Student: The target is a PTS EIIA type-2 domain-containing protein from Schleiferilactobacillus: MNGMIVELRPVATTEYQTVLRSVGHFLAARQLAPTAEAFVQQVQPWPQNTASIMQQGIRVVTYAPPASADPRIVTAPLINELSFQRADRVPLWLVVVLVGQDSTRQPEFIQLVQRLTNPQAAQELHQLPPSLLTAAMRRMMVRDA

The starting antibody Fv, numbered sequentially along each chain, is: VH: QVQLQESGPGLVKPSETLSLTCTVSGFSSNSFVIHWVRQAPGKGLEWLGVIFSWGLALYNTPFTSRLTISVDTSKNQFSLKLSSVTAADTAVYYCARLAQYEPNHWGQGTLVTVSS VL: EIVLTQSPDFQSVTPKEKVTITCRASQSVRINLHWYQQKPDQSPKLLIKHTSTLESGIPSRFSGSGSGTDFTLTINSLEAEDAATYYCQQDFSADLTFGQGTKLEIK

A model of the two together, with the target as the first chain:
Amino acid sequence: MNGMIVELRPVATTEYQTVLRSVGHFLAARQLAPTAEAFVQQVQPWPQNTASIMQQGIRVVTYAPPASADPRIVTAPLINELSFQRADRVPLWLVVVLVGQDSTRQPEFIQLVQRLTNPQAAQELHQLPPSLLTAAMRRMMVRDA
Amino acid sequence: QVQLQESGPGLVKPSETLSLTCTVSGFSSNSFVIHWVRQAPGKGLEWLGVIFSWGLALYNTPFTSRLTISVDTSKNQFSLKLSSVTAADTAVYYCARLAQYEPNHWGQGTLVTVSS
Amino acid sequence: EIVLTQSPDFQSVTPKEKVTITCRASQSVRINLHWYQQKPDQSPKLLIKHTSTLESGIPSRFSGSGSGTDFTLTINSLEAEDAATYYCQQDFSADLTFGQGTKLEIK
């Protein structure tokens, strides 16, 4: 099994920027970000192939800590789903934050994102109790799974 | 509407394997996640595990050596097998959809008695 | 494993009165604590999710509060049909656990 750090940060808010700030506070408490605001200012979307993921109410973002740190995933399920006034989408329910110096080249992150493009996989994550998201994410990073 | 229905034998002998099936209907898609929960007579609820429709299963730690949960997507059926049963495994067994953002659905449960 | 301990185990209750059931977790579950009702010979029914969010179709006399390790289910004006066993359940850890149950009986 891989040694990727996968963390769970449920968020109780109705505003996307506040979701990012909550993850930012979580990372700052772990000294992975200088402040929550620095995280919010520096977080970037995953650069490719995310339209199908967003259709399923998932946002994948990346963050590069200023100092070297082991890569990790922060899974931030939302207690209250956020609608972007788009009736043709599943409301936003999950923010996946890929933390690493070069996240788009990290094999585990690439595999996870590829797996999330499968609508069935994304829909089934939506049906999980929050605590099971971390186990599911670990299993989705396995190359042939 | 969504319906879950457990089926299987009511009686299983000690040391044998308990086998149950959960049949799911009323879904508009083949994408769902099924939990198994049991309740010994007069006792509380005990979570056993969960399976994705694509075959990933996650188990409650004490059961990892005896429990197998599987799916047959062609039949919309989820199966539970518990090996080496004892009287302590006598319980009502439920399959359920336990989700954060969707309605909760439970089967009606099926009693399995482990007895000689 | 996160152990959930409910109090009381049993309570005889009078209709129209306020009833309080507590659930204590062996370690913080933040707000990932849910309440179920189970009537005799029936499947469990979700009442409250995430500590205080009332499930659709559940009467407003039910409410929940708490955070971390200490949680409360309240029935503000008990009705006869509320005689049941109540369970708290956490999904903060990967091994989902339930409390031992609190049985309410009508006097």

All structures and binding changes here are computed predictions, not laboratory measurements.

What does isoleucine in place of heavy-chain Phe32 do?

Tutor: Predicted affinity stays about level, so the parent sequence stands. Phenylalanine only grazes target Glu124 and Gln127. Isoleucine hydrogen-bonds to Glu124 through its backbone, which needs no particular side chain.

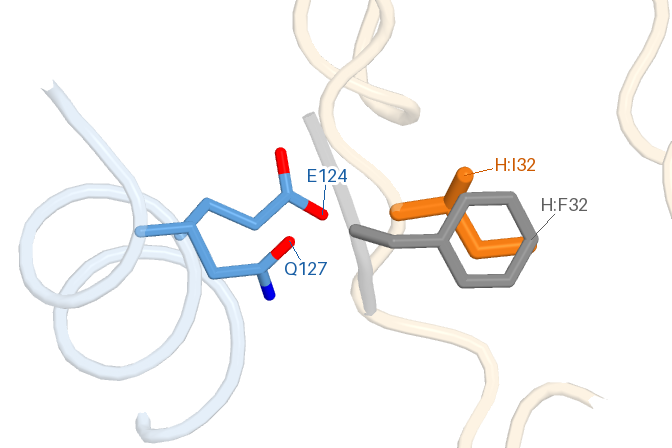
Isoleucine (orange) in place of heavy-chain Phe32 (gray), with target Glu124 and Gln127 (blue). Here and below, any dashes link polar atoms that lie close in one sampled model; the text goes by what most predictions agree on, which may be fewer bonds.

Student: And that change together with serine in place of heavy-chain Trp54?

Tutor: The pair is expected to make little difference and is not kept. Serine's hydroxyl takes over tryptophan's hydrogen bond to target Glu124, and its backbone bonds there too. Ile32 hardly reaches the target, while heavy-chain Val33, Ser53 and Gln100 lose hydrogen bonds, so the effects may cancel.

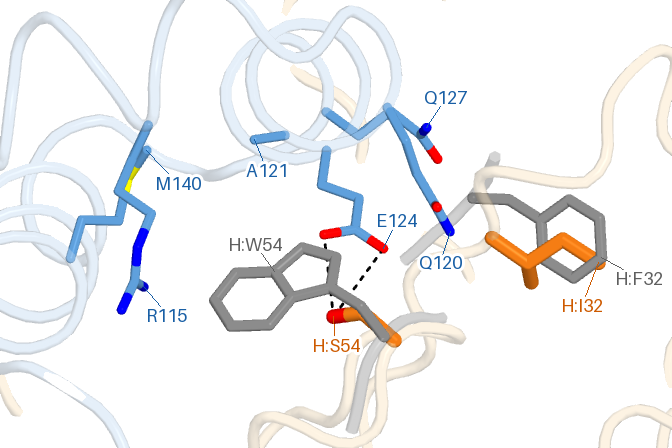
Isoleucine and serine in place of heavy-chain Phe32 and Trp54, with target Ala121, Glu124 and Gln127.

Student: What about tyrosine in place of heavy-chain Phe52?

Tutor: That is a large predicted loss, so phenylalanine stays. This CDR-H2 residue rests against target Glu124, Leu128 and Ala136, and with tyrosine no reliable complex emerges. The added hydroxyl may lack room or a partner in this mostly nonpolar spot.

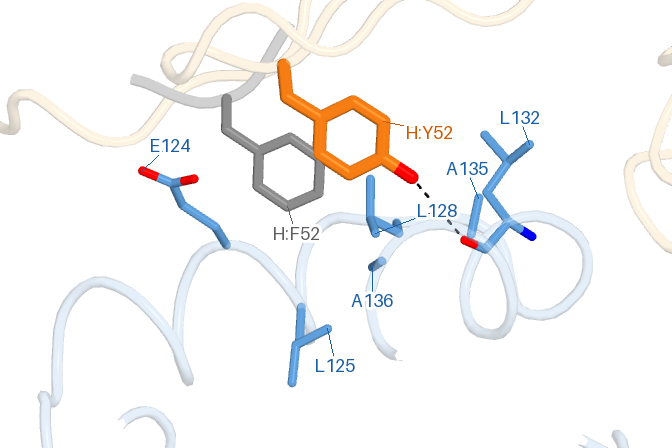
Tyrosine in place of heavy-chain Phe52, with target Glu124, Leu128 and Ala136.

Student: How does valine in place of light-chain Ile31 fare?

Tutor: Predicted affinity is essentially unchanged, and isoleucine stays. Both branched, nonpolar side chains lie against target Ile79, so the extra carbon seems dispensable.

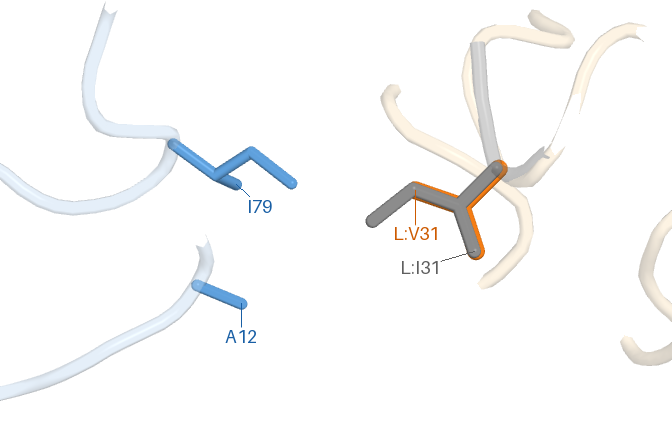
Valine in place of light-chain Ile31, with target Ala12 and Ile79.

Student: And histidine in place of light-chain Leu96?

Tutor: Predicted affinity increases, and this variant becomes the parent sequence. The CDR-L3 leucine touches target Pro129 and Leu132, whereas histidine keeps only Leu132, which does not explain the gain.

The benefit may come from shifts along the heavy chain. Its Trp54 now meets target Ala121, its Leu58 reaches target Ala136, and its Gln100 forms a backbone-to-backbone hydrogen bond with target Gln127. Meanwhile, heavy-chain Ser31 and Val33 give up their bonds to Gln127.

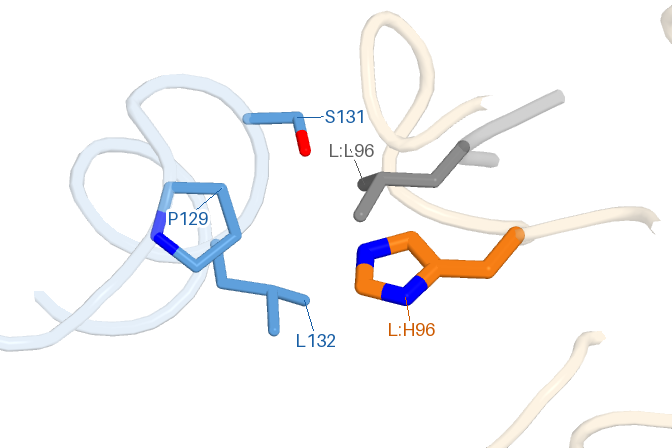
Histidine in place of light-chain Leu96, with target Pro129, Ser131 and Leu132.

Student: What happens with serine in place of heavy-chain Trp54, now by itself?

Tutor: Predicted affinity decreases sharply, so tryptophan remains. Its broad ring covers target Ala121 and Glu124, and the serine variant cannot be placed with confidence. Lost packing may matter, yet serine is tolerated alongside heavy-chain Ile32 and light-chain Leu96, so the need for the ring appears to depend on the surrounding sequence.

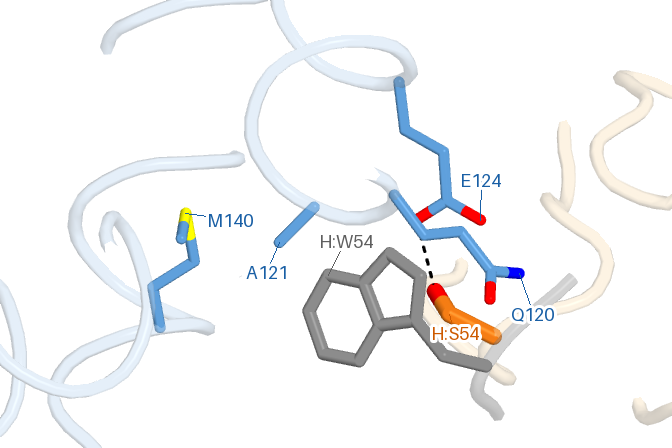
Serine in place of heavy-chain Trp54, with target Ala121, Glu124 and Met140.

Student: Suppose the heavy chain has tyrosine in place of Leu58 and threonine in place of Tyr101?

Tutor: That is expected to hurt badly, and neither change is kept. Leu58 sits against target Leu132, Ala135 and Ala136, while Tyr101 lies along target His126 and Gln127, bonding to the latter through its backbone. The variant has no dependable binding arrangement. Crowding at 58 or loss of the ring at 101 could be responsible, and the pair cannot separate them.

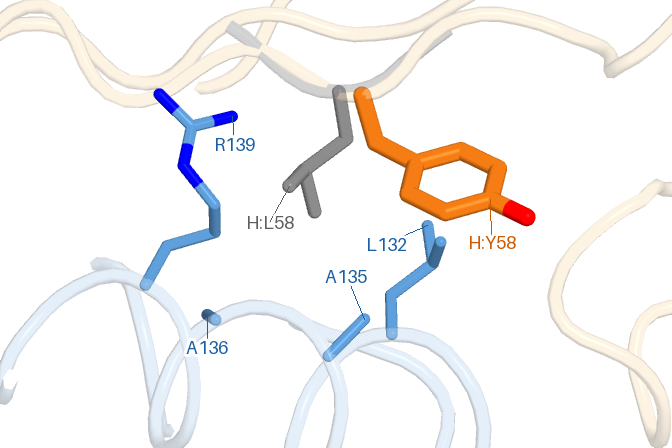
Tyrosine in place of heavy-chain Leu58, overlaid on the parent pose, with target Leu132, Ala135 and Ala136.

Student: What does arginine in place of heavy-chain Phe52 do?

Tutor: Predicted affinity decreases steeply, and the change is dropped. In the parent sequence, the ring nestles among target Glu124, Leu125, Leu128 and Ala136. Arginine could in principle pair with the glutamate, but no convincing complex results. Burying a charge beside two leucines probably costs too much.

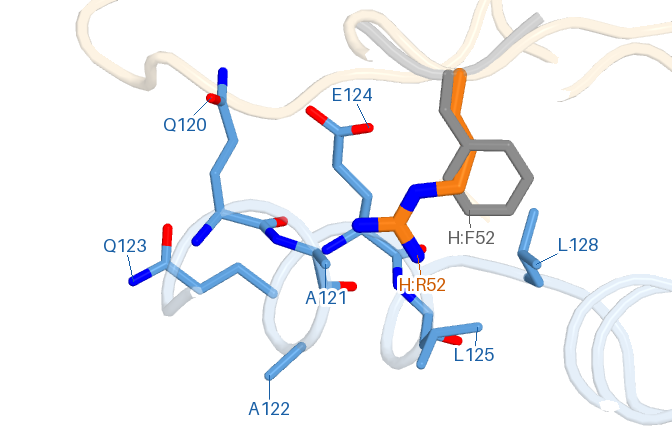
Arginine in place of heavy-chain Phe52, overlaid on the parent pose, with target Glu124, Leu125 and Leu128.

Student: What about glutamine in place of heavy-chain Leu58?

Tutor: It gives a large predicted loss, with no trustworthy pose, so leucine stays. Target Leu132, Ala135 and Ala136 form a nonpolar helix face that suits leucine. A polar amide would probably shed water there without finding hydrogen bonds in return.

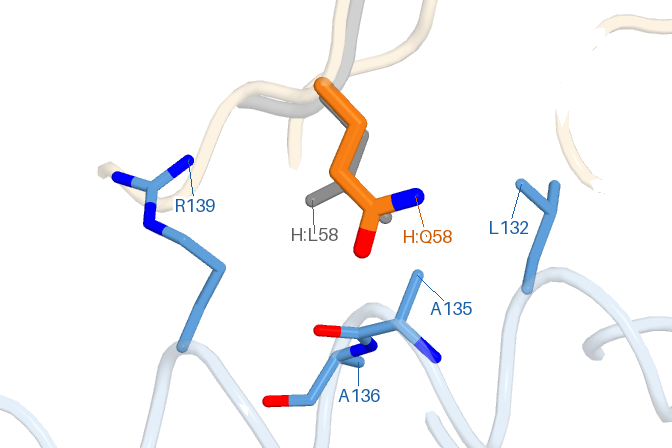
Glutamine in place of heavy-chain Leu58, overlaid on the parent pose, with target Leu132, Ala135 and Ala136.

Student: How about leucine in place of heavy-chain Phe52, with isoleucine in place of heavy-chain Leu56?

Tutor: Predicted affinity holds roughly steady, and the parent sequence is retained. Leu52 still meets target Glu124 and Leu128 but not Leu125 or Ala136. Ile56 keeps leucine's contact with target Arg139 and loses the one with Ala136. Elsewhere in the heavy chain, Val33 regains contact with target Gln127, while Gln100 loses its hydrogen bonds there. Position 52 seems to need a nonpolar side chain more than an aromatic one.

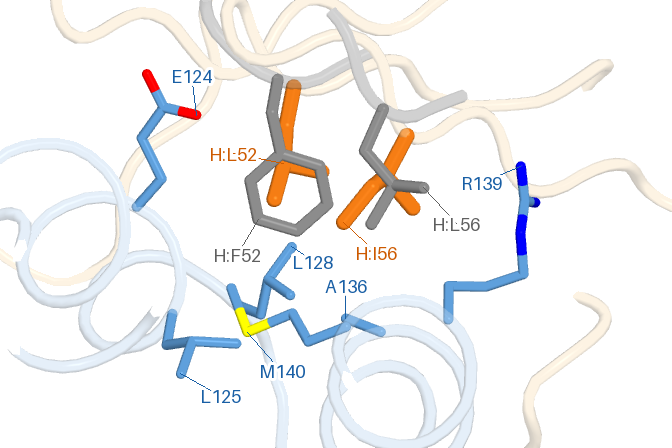
Leucine and isoleucine in place of heavy-chain Phe52 and Leu56, with target Glu124, Leu128, Ala136 and Arg139.

Student: And valine in place of heavy-chain Ala57?

Tutor: There is no clear predicted gain or loss, so alanine remains. Either residue hydrogen-bonds to target Arg139 through its backbone, which may be why the larger side chain adds little.

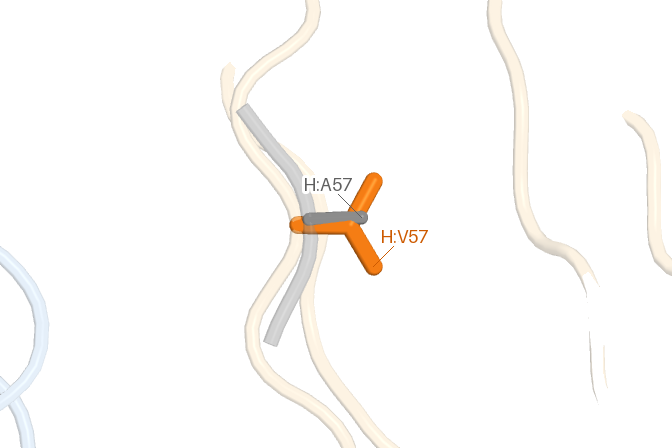
Valine in place of heavy-chain Ala57, with no target residue near enough to be drawn.

Student: What if the heavy chain has asparagine in place of Ser31 and methionine in place of Gln100?

Tutor: Together they are expected to hurt and are set aside. Ser31 only brushes target Gln123 and Glu124, whereas asparagine hydrogen-bonds to target Gln120, Gln123 and Gln127. Gln100 runs along target Gln127, Leu128 and Pro129, bonding to Gln127 through its backbone, but methionine lies against target Ile79 and Pro130 instead.

Heavy-chain Tyr101 also trades its bond to target Gln127 for one to the backbone of target Leu78. Moving CDR-H3 off Gln127 may outweigh the new bonds, though neither change can be blamed alone.

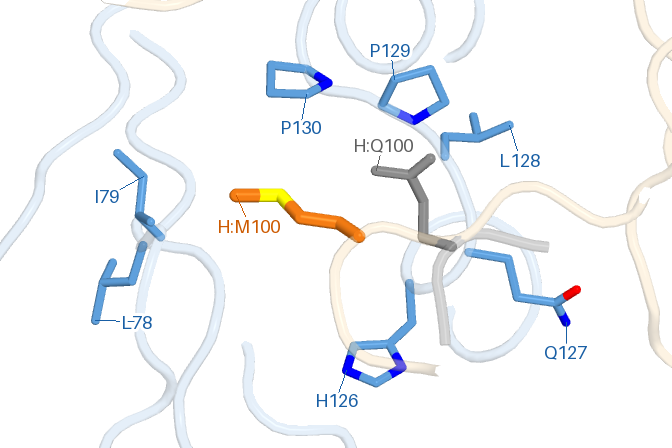
Methionine in place of heavy-chain Gln100, with target Ile79, Gln127, Pro129 and Pro130.

Student: How does arginine in place of heavy-chain Phe52 fare with glutamine in place of heavy-chain Leu56?

Tutor: The predicted loss is large, and the parent sequence stands. Phe52 covers the patch around target Leu125 and Leu128, and Leu56 leans on target Ala136 and Arg139. With both made polar, the antibody's placement is uncertain. Arginine alone already gives a large predicted loss, so glutamine's own effect is unknown.

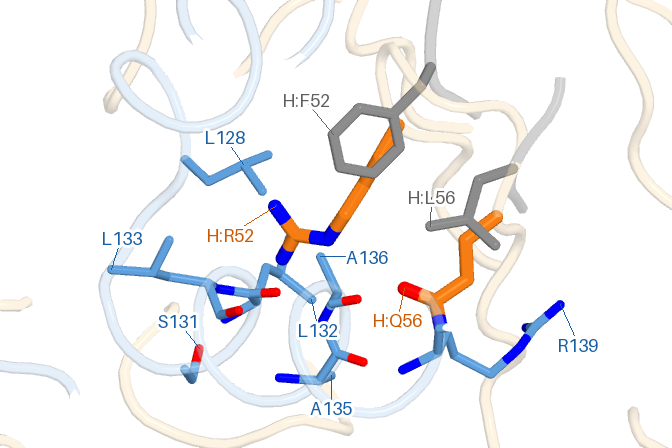
Arginine and glutamine in place of heavy-chain Phe52 and Leu56, overlaid on the parent pose, with target Leu128, Ala136 and Arg139.

Student: And leucine in place of heavy-chain Phe52, with tyrosine in place of light-chain Ala94?

Tutor: This is a predicted gain, and both changes enter the parent sequence. Alanine scarcely reaches target Ser131 and Leu132, while tyrosine lies against target Leu132 and Ala135. Leu52 again keeps only target Glu124 and Leu128, and heavy-chain Leu58 loses contact with target Ala136. The tyrosine ring plausibly helps by covering more of the nonpolar helix face, but no variant isolates it, so the credit belongs to the pair.

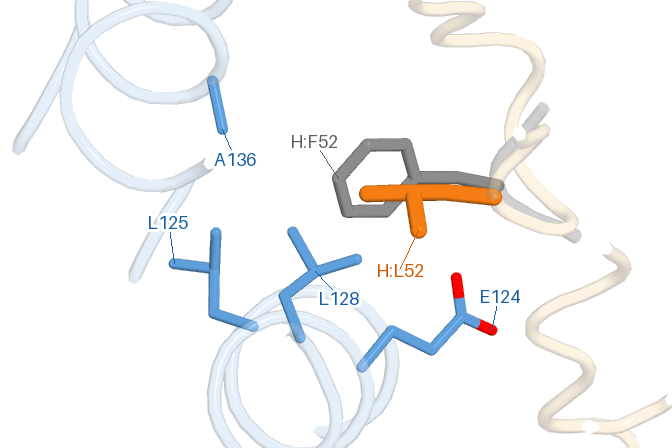
Leucine in place of heavy-chain Phe52, with target Glu124, Leu125, Leu128 and Ala136.

Student: Which design is best overall?

Tutor: The one with heavy-chain Leu52 and light-chain Tyr94 and His96, a large predicted gain over the start: VH: QVQLQESGPGLVKPSETLSLTCTVSGFSSNSFVIHWVRQAPGKGLEWLGVILSWGLALYNTPFTSRLTISVDTSKNQFSLKLSSVTAADTAVYYCARLAQYEPNHWGQGTLVTVSS VL: EIVLTQSPDFQSVTPKEKVTITCRASQSVRINLHWYQQKPDQSPKLLIKHTSTLESGIPSRFSGSGSGTDFTLTINSLEAEDAATYYCQQDFSYDHTFGQGTKLEIK

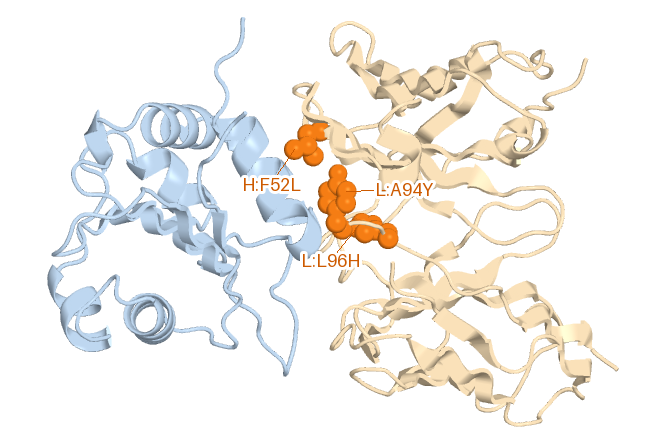
The final complex, with the target pale blue, the antibody pale orange and the changed side chains as orange spheres.

Student: What does this target want from a binder?

Tutor: The predictions favor nonpolar cover over target Leu128, Leu132, Ala135 and Ala136. Heavy-chain Trp47, Leu52, Leu56 and Leu58 supply it, joined by the rings of light-chain Tyr94 and His96. Nearby, heavy-chain Trp54 covers target Ala121 and Met140, and heavy-chain Tyr101 meets target Phe84 and His126.

Hydrogen bonds surround that patch. Heavy-chain Ser31, Ser53 and Trp54 offer donors to target Glu124, the CDR-H3 backbone holds target Gln127, and the CDR-L3 backbone holds target Ser131.

In the heavy chain, the predictions favor phenylalanine or leucine at 52 over tyrosine or arginine, leucine at 58 over glutamine, and tryptophan at 54 over serine once light-chain His96 is present. They also argue against the heavy-chain pairs Tyr58 with Thr101 and Asn31 with Met100. The nonpolar swaps at heavy-chain 32 and 57 and light-chain 31 are expected to matter little.